Minibinder substitutions against a bacterial thioredoxin-dependent peroxiredoxin

The target was a bacterial thioredoxin-dependent peroxiredoxin.

Target sequence: MTTLKAGDKAPDFSVLNQDGNTVSLSDFQGKKLVLFFYPKASTPGCTAEACNLRDNVLRFRESGYEILGASADSSKRQLNFKNKYELPYDLLADEDHSLLNAFQVWGS

Starting minibinder sequence: EVEELIKEIEKLAEELRKVFGKDEKKAEEIFKKILRNMIKVAKKEGDIIFVIAISKDGKDPDIFLIRNN

This is the structural model for those sequences.
Amino acid sequence: MTTLKAGDKAPDFSVLNQDGNTVSLSDFQGKKLVLFFYPKASTPGCTAEACNLRDNVLRFRESGYEILGASADSSKRQLNFKNKYELPYDLLADEDHSLLNAFQVWGS
Amino acid sequence: EVEELIKEIEKLAEELRKVFGKDEKKAEEIFKKILRNMIKVAKKEGDIIFVIAISKDGKDPDIFLIRNN
Repeated sequence: MTTLKAGDKAPDFSVLNQDGNTVSLSDFQGKKLVLFFYPKASTPGCTAEACNLRDNVLRFRESGYEILGASADSSKRQLNFKNKYELPYDLLADEDHSLLNAFQVWGS
Repeated sequence: EVEELIKEIEKLAEELRKVFGKDEKKAEEIFKKILRNMIKVAKKEGDIIFVIAISKDGKDPDIFLIRNN
């Protein structure tokens, strides 16, 4: 469980996505963001929630939100996950755990 | 108003923790309710990041929001 609370300032991050391109918090200045952290790509529980987000992407985007998934999986695994379930949002490959640690969700 | 929506999201997150990894259908239904409430907050507030975290064993899903400065 994170020590971050409602109203806290978001920690900065800069992490590669599924294509090996850098994604940073600064890329979303002035936008709203959903961050979906999962322990491992393509596990059944994580897949169901990723697909729920996929089914609601247009509703979020219409409200000015973007969606990012993230786990400690490699860019290759994230790309496979994204393609298999047709996820229309980036999946961040946080192999060094910098993003997971910044949001204090790495602990299992 | 926004605070009430956040409280409802936190309540739903607690319910999700009880069923996640046990009852997939109910977990999916609760998650859909959480997403619906997040969209309502999104319509009212501009600088919010929603965080959805699934733990390694799926026992402590965590849902919270923070500010994007």

Every structure here was predicted, and every binding outcome was computed from those structures rather than measured.

The first variant changed binder phenylalanine 50 to tyrosine and arginine 67 to leucine, and computed binding went down. Binder Phe50 had paired its backbone with target Leu33 and Leu35 and rested against target Val34 and Tyr65, while binder Arg67 had paired with target Asp8 and Ala10. A hydroxyl may have suited the nonpolar surroundings of position 50 poorly, but the variant had no reliable pose and neither substitution could be singled out. The starting design remained the running best.

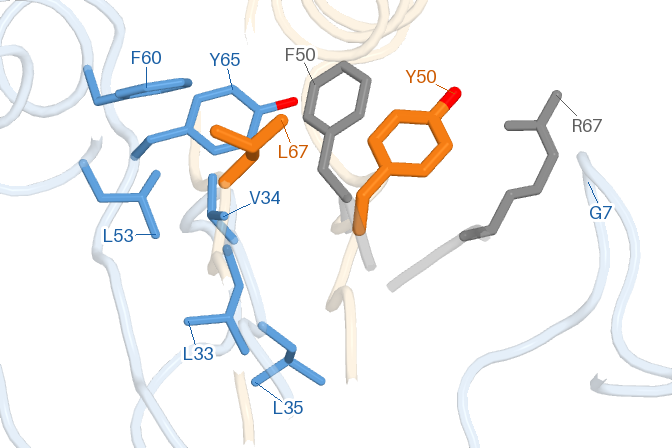
Phenylalanine 50 to tyrosine and arginine 67 to leucine, overlaid on the earlier pose, with old side chains gray, new ones orange, and target residues including Gly7, Val34 and Tyr65 blue. Each close-up shows one of several predicted models, with close polar atoms joined by dashes; some don't hold up in repeat predictions, and the text doesn't count them.

Changing binder isoleucine 66 to aspartate was predicted to diminish binding. The isoleucine, on the second strand, had nestled among target Leu4, Asp8, Ala10 and Phe103. The variant's placement was uncertain, but a carboxylate would probably be costly to bury among nonpolar groups and beside another acid.

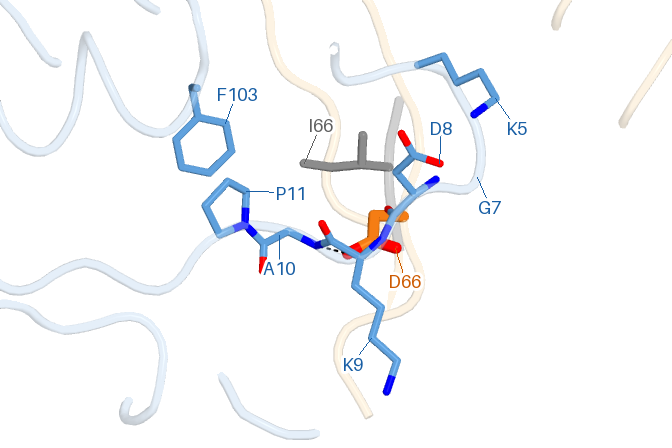
Isoleucine 66 to aspartate, near target Asp8, Ala10 and Phe103.

A variant combining alanine 27 to valine, alanine 53 to leucine, leucine 65 to lysine and arginine 67 to glutamine ranked far worse. Binder Ala27 had made no lasting target contact, whereas the strand residues Ala53, Leu65 and Arg67 had touched target Val105, Ala6 and Gly7, respectively. No dependable pose emerged to show which change mattered.

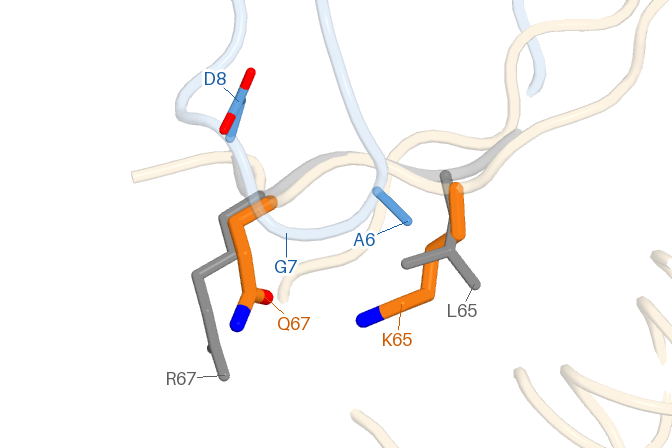
Arginine 67 to glutamine and leucine 65 to lysine, beside target Ala6, Gly7 and Asp8.

Isoleucine 54 to phenylalanine, on the binder's first strand, left computed binding about the same and was not kept. The residue retained its backbone pairing with target Phe37 and its contact with target Phe36, but exchanged target Pro39 for Glu49. Binder Phe20 meanwhile lost touch with that glutamate, so one ring may simply have stood in for another.

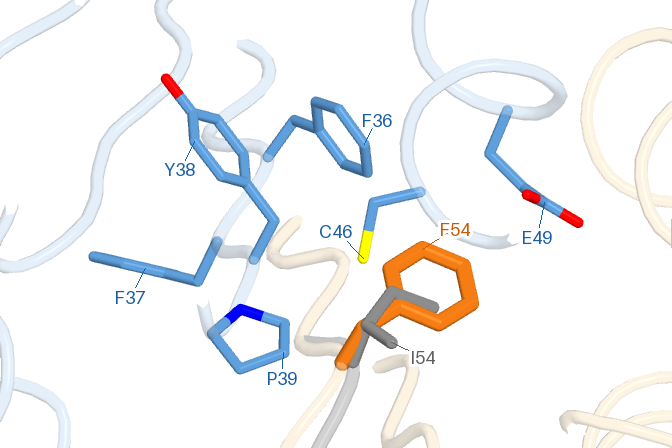
Isoleucine 54 to phenylalanine, with target Phe36, Phe37, Pro39 and Glu49.

Together, phenylalanine 31 to glutamine, leucine 35 to phenylalanine, glutamate 45 to phenylalanine and valine 51 to leucine were predicted to destabilize the complex greatly. On the binder's second helix, Phe31 and Leu35 had covered target Glu49, Asn52, Leu53, Asn56 and Phe60 between them. Binder Glu45 had hydrogen-bonded through its backbone to target Lys32, and binder Val51 had met target Phe37 and Phe103. Lost aromatic packing or crowding along the strand could have contributed, though the variant could not be placed reliably.

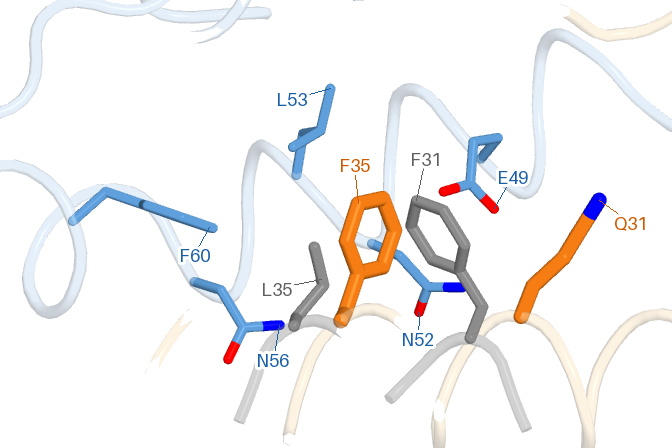
Leucine 35 to phenylalanine and phenylalanine 31 to glutamine, facing target Glu49, Asn52, Leu53, Asn56 and Phe60.

With glutamate 45 to aspartate, the design ranked about the same, and the running best stayed as it was. The shorter loop residue gave up the backbone hydrogen bond to target Lys32 and only grazed target Tyr65, which suggested that this bond contributed little.

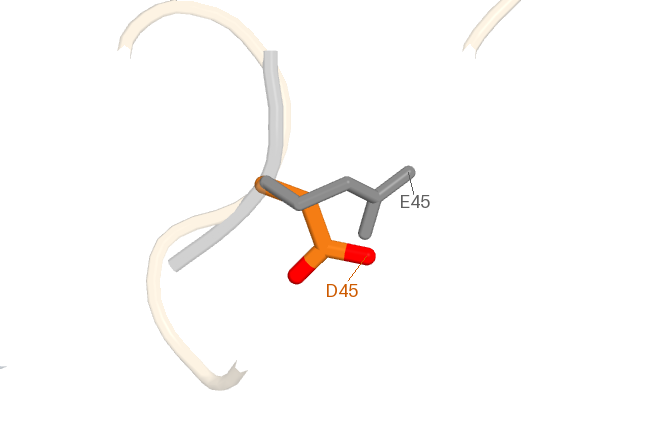
Glutamate 45 to aspartate, with no target residue near enough to draw.

Computed binding went down when binder alanine 42 to phenylalanine was paired with phenylalanine 64 to glutamine. Binder Ala42, on the second helix, had sat against target Tyr65 and bonded through its backbone to target Lys32, while binder Phe64 had covered target Thr2 and Leu4. Either added bulk at the first site or lost nonpolar surface at the second could have been responsible, and the pose was too uncertain to tell.

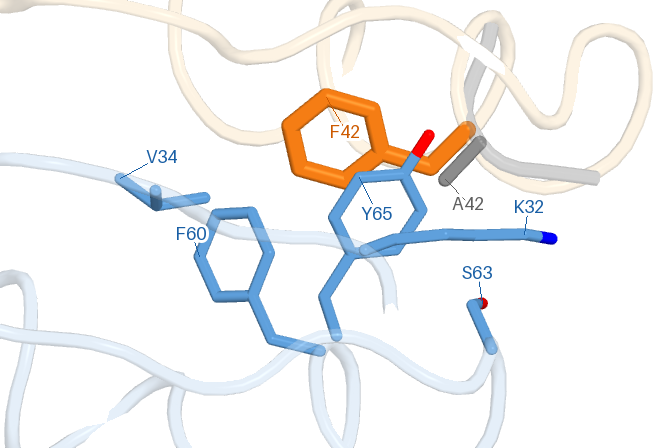
Alanine 42 to phenylalanine, among target Lys32, Val34, Phe60 and Tyr65.

Leucine 35 to phenylalanine with glycine 46 to aspartate was predicted to boost binding, and both entered the running best. Binder Phe35 touched the same target residues as the leucine had: Asn52, Leu53, Asn56 and Phe60. In the loop before the first strand, binder Asp46 formed a salt bridge with target Lys32, which the glycine had hardly reached. Nearby contacts shifted too, as binder Met38 gained target Val34 and Tyr65 while binder Phe31 and Lys32 let go of target Asn52. The new charge pair was a plausible source of the gain, although this variant did not separate the substitutions.

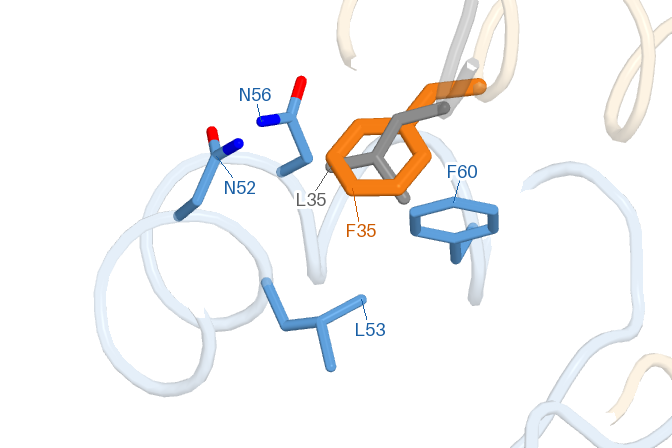
Leucine 35 to phenylalanine, against target Asn52, Leu53, Asn56 and Phe60.

Computed binding went up with alanine 53 to lysine, which was carried forward. Both residues leaned on target Val105 from the first strand, and the neighbouring binder Ile52 now also reached target Val34. Lysine's long hydrocarbon stem may have offered more packing surface than a methyl group. No salt bridge appeared, so the contacts explained the gain only in part.

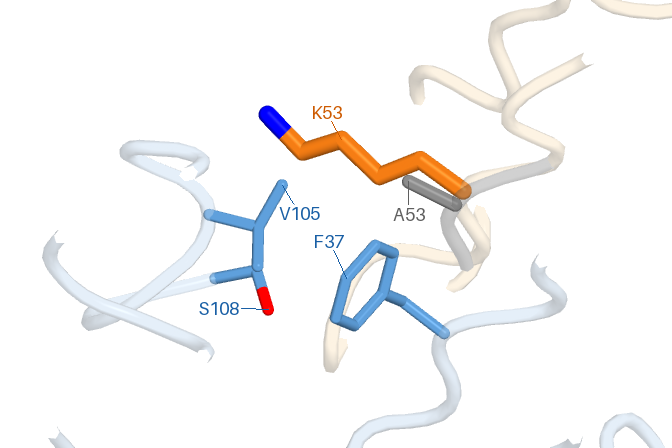
Alanine 53 to lysine, near target Phe37, Val105 and Ser108.

Alanine 42 to phenylalanine, now made alone, ranked far worse. The residue still met target Lys32 and Tyr65, and even gained a backbone hydrogen bond to the lysine. However, binder Phe35 lost target Asn56, and binder Met38 lost both its packing against target Phe60 and its bond to target Tyr65. The large ring probably pushed the binder's helix out of a close fit that alanine allowed.

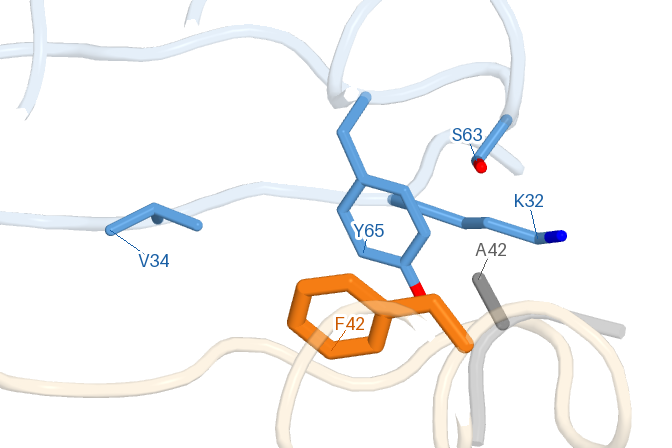
Alanine 42 to phenylalanine, beside target Lys32, Val34, Ser63 and Tyr65.

At the binder's C terminus, asparagine 69 to aspartate made no appreciable difference to predicted binding and was left out. A glancing contact with target Lys9 became a backbone hydrogen bond, but such a bond may be worth little at a chain end, where residues tend to be mobile and solvated.

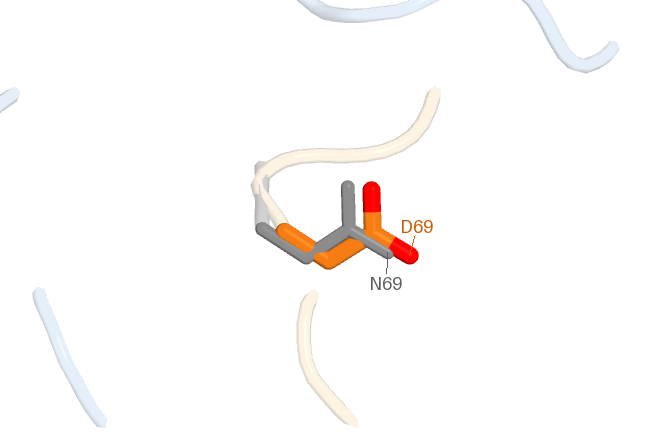
Asparagine 69 to aspartate, with no target residue within drawing range.

The pairing of isoleucine 52 to methionine with isoleucine 66 to asparagine was predicted to destabilize the complex. Binder Met52 preserved the packing against target Val34 and Phe36 and the backbone pairing with target Leu35 and Phe37. Binder Asn66 touched target Leu4 and Ala10 and bonded to the backbone of target Lys5, but lost target Asp8 and Phe103. Taken with the earlier aspartate result, this suggested a need for a nonpolar residue at position 66, though the methionine could have contributed.

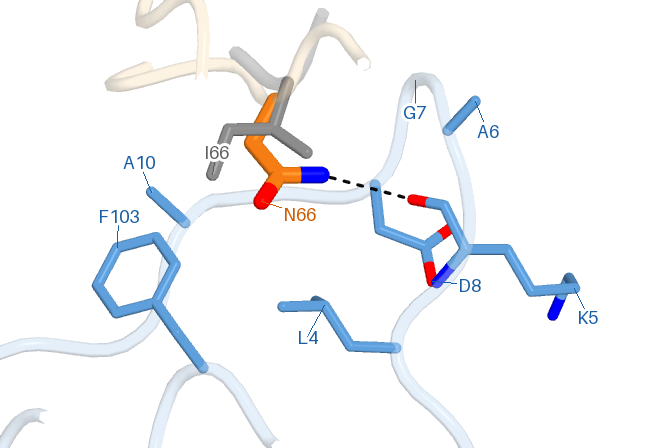
Isoleucine 66 to asparagine, with target Leu4, Lys5, Ala10 and Phe103.

For a variant carrying glutamate 24 to lysine, aspartate 46 to glutamate, phenylalanine 50 to glutamate and lysine 56 to alanine, computed binding went down sharply. Binder Glu46 did not maintain the salt bridge to target Lys32 despite keeping the charge. Binder Glu50 retained the strand pairing and hydrogen-bonded to target Tyr65, but put an acid where a ring had packed. Binder Ala56 lost the backbone pairing with target Ser108, and binder Lys24 lost a faint contact with target Ala48. Several of these changes may have added up.

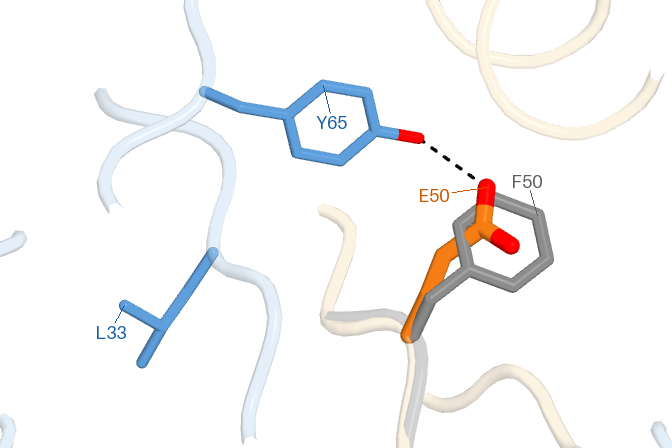
Phenylalanine 50 to glutamate, next to target Leu33 and Tyr65.

Phenylalanine 20 to leucine together with glutamate 45 to aspartate was predicted to diminish binding greatly. Binder Phe20, in a loop, had lain against target Glu49, whereas the leucine found no consistent partner. Position 45 only brushed target Lys32 either way. Farther off, binder Ile48 lost target Lys32 and Tyr65, and binder Phe64 lost target Leu4. Because Asp45 alone had been neutral in the starting binder, losing the ring was the likelier cause.

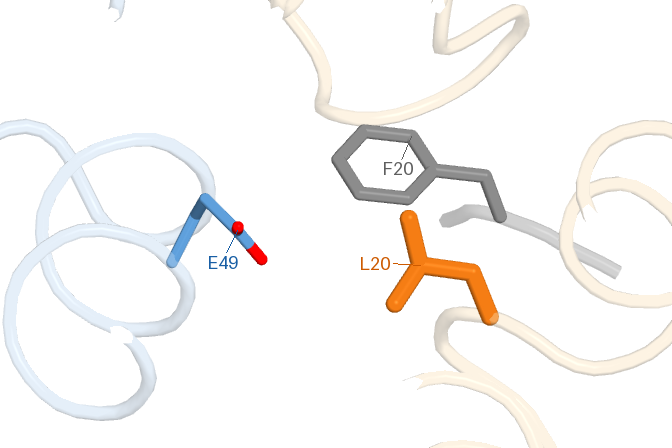
Phenylalanine 20 to leucine, near target Glu49.

Glutamate 1 to aspartate, glutamate 28 to aspartate, aspartate 47 to asparagine and aspartate 60 to serine ranked better as a set, and all joined the running best. On the second helix, binder Asp28 hydrogen-bonded to target Asn52, which the glutamate had only skimmed. Binder Asn47 gave up a hydrogen bond to the backbone of target Gly30, binder Asn69 gained a backbone bond to target Lys9, and binder positions 1 and 60 stayed off the interface. The shorter acid at position 28 may have met the target's amide more neatly, but no variant tested it alone.

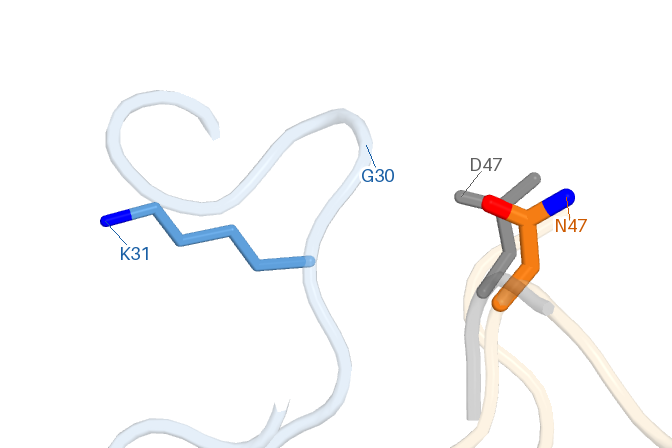
Aspartate 47 to asparagine, beside target Gly30 and Lys31.

Computed binding held roughly steady after lysine 44 to leucine and leucine 65 to methionine, and neither was retained. Binder position 44 had no persistent target contact before or after. Position 65 paired with target Gly7 through its backbone, which either side chain could support.

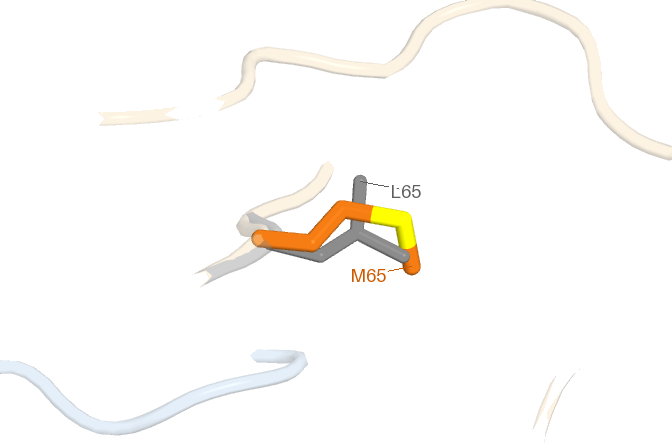
Leucine 65 to methionine, with no target residue close enough to show.

Reverting binder phenylalanine 35 to leucine ranked about level with the running best, which kept the phenylalanine. The leucine still met target Asn52, Leu53 and Phe60 but not Asn56, while binder Phe31 and Lys32 regained target Asn52. Either nonpolar residue seemed to serve, which pointed to binder Asp46 as the main source of their earlier joint gain.

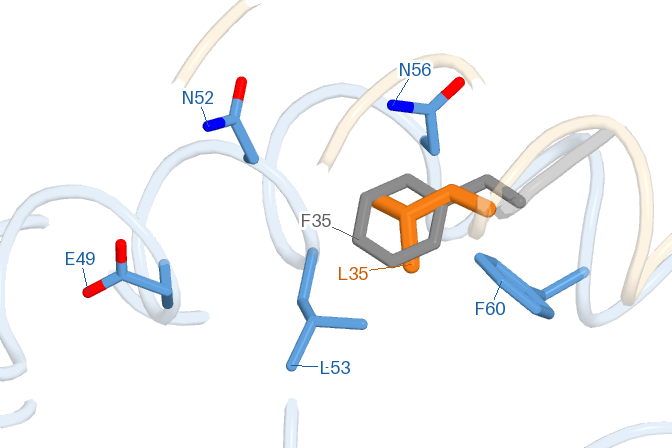
Phenylalanine 35 to leucine, facing target Asn52, Leu53, Asn56 and Phe60.

Glutamate 45 to lysine with aspartate 46 to leucine was predicted to destabilize the complex severely. The salt bridge to target Lys32 disappeared, and both new loop residues made only marginal contact with that lysine. Removing its acidic partner and placing a positive charge nearby probably both counted against the variant, although their shares were not resolved.

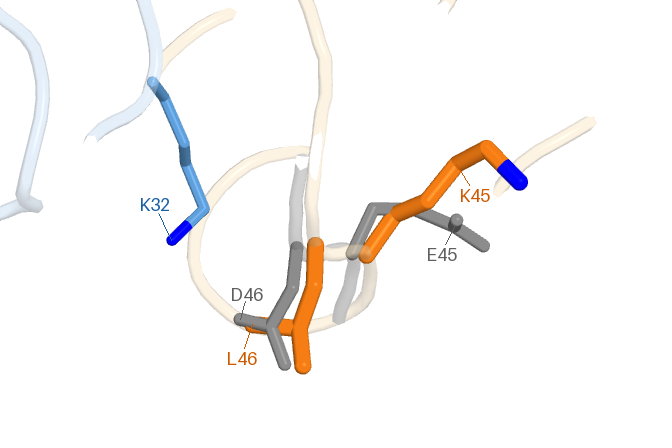
Aspartate 46 to leucine and glutamate 45 to lysine, near target Lys32.

A variant with phenylalanine 20 to asparagine, glutamate 24 to glutamine, isoleucine 66 to valine and arginine 67 to glutamine ranked worse. Binder Val66 kept target Leu4 and Ala10 but, being a carbon smaller, fell short of target Phe103. Binder Asn20 lost the ring's by now slight contact with target Gly45. Binder Gln24 still grazed target Ala48, and binder Gln67 kept the backbone pairing with target Asp8 and Ala10. Positions 66 and 20 were therefore the likelier sources of the loss.

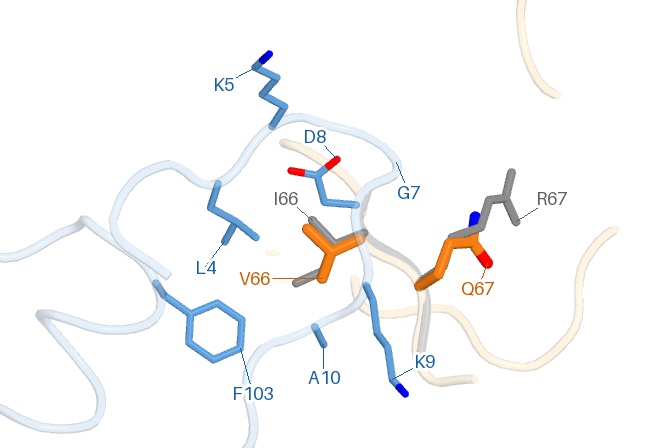
Isoleucine 66 to valine and arginine 67 to glutamine, with target Leu4, Asp8, Ala10 and Phe103.

The best design overall ranked far better than the start. It carried glutamate 1 to aspartate, glutamate 28 to aspartate, leucine 35 to phenylalanine, glycine 46 to aspartate, aspartate 47 to asparagine, alanine 53 to lysine and aspartate 60 to serine.

Final sequence: DVEELIKEIEKLAEELRKVFGKDEKKADEIFKKIFRNMIKVAKKEDNIIFVIKISKDGKSPDIFLIRNN

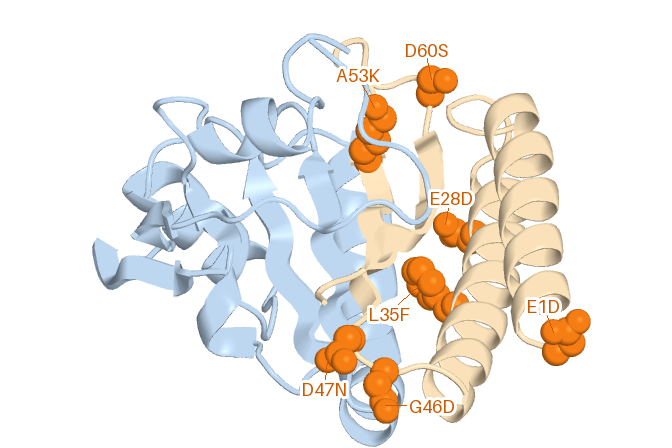
The whole final complex, with the target pale blue, the binder pale orange and the side chains that differ from the start as orange spheres.

The predictions favored a binder whose first strand paired with target Leu33, Leu35 and Phe37 and carried nonpolar side chains, as in binder Ile48, Phe50, Ile52 and Ile54. Phenylalanine was tolerated at binder position 54, and lysine was preferred to alanine at 53. The second strand paired with target Gly7, Asp8 and Ala10, and there the predictions favored isoleucine at binder position 66, nonpolar and long enough to reach target Phe103.

Along the binder's second helix, they favored leucine or phenylalanine at 35 and a small residue at 42, with Met38 and Ile39 covering target Phe60. Binder Asp28 supplied a hydrogen bond to target Asn52, though its separate value was untested. In the binder's loops, they favored aspartate at 46 to pair with target Lys32, and probably an aromatic ring at 20. They argued most directly against a bulky ring at 42 and an acid at 66 and, from combined substitutions only, against more polar residues at 50, asparagine or valine at 66, and replacing the aspartate at 46, even with glutamate.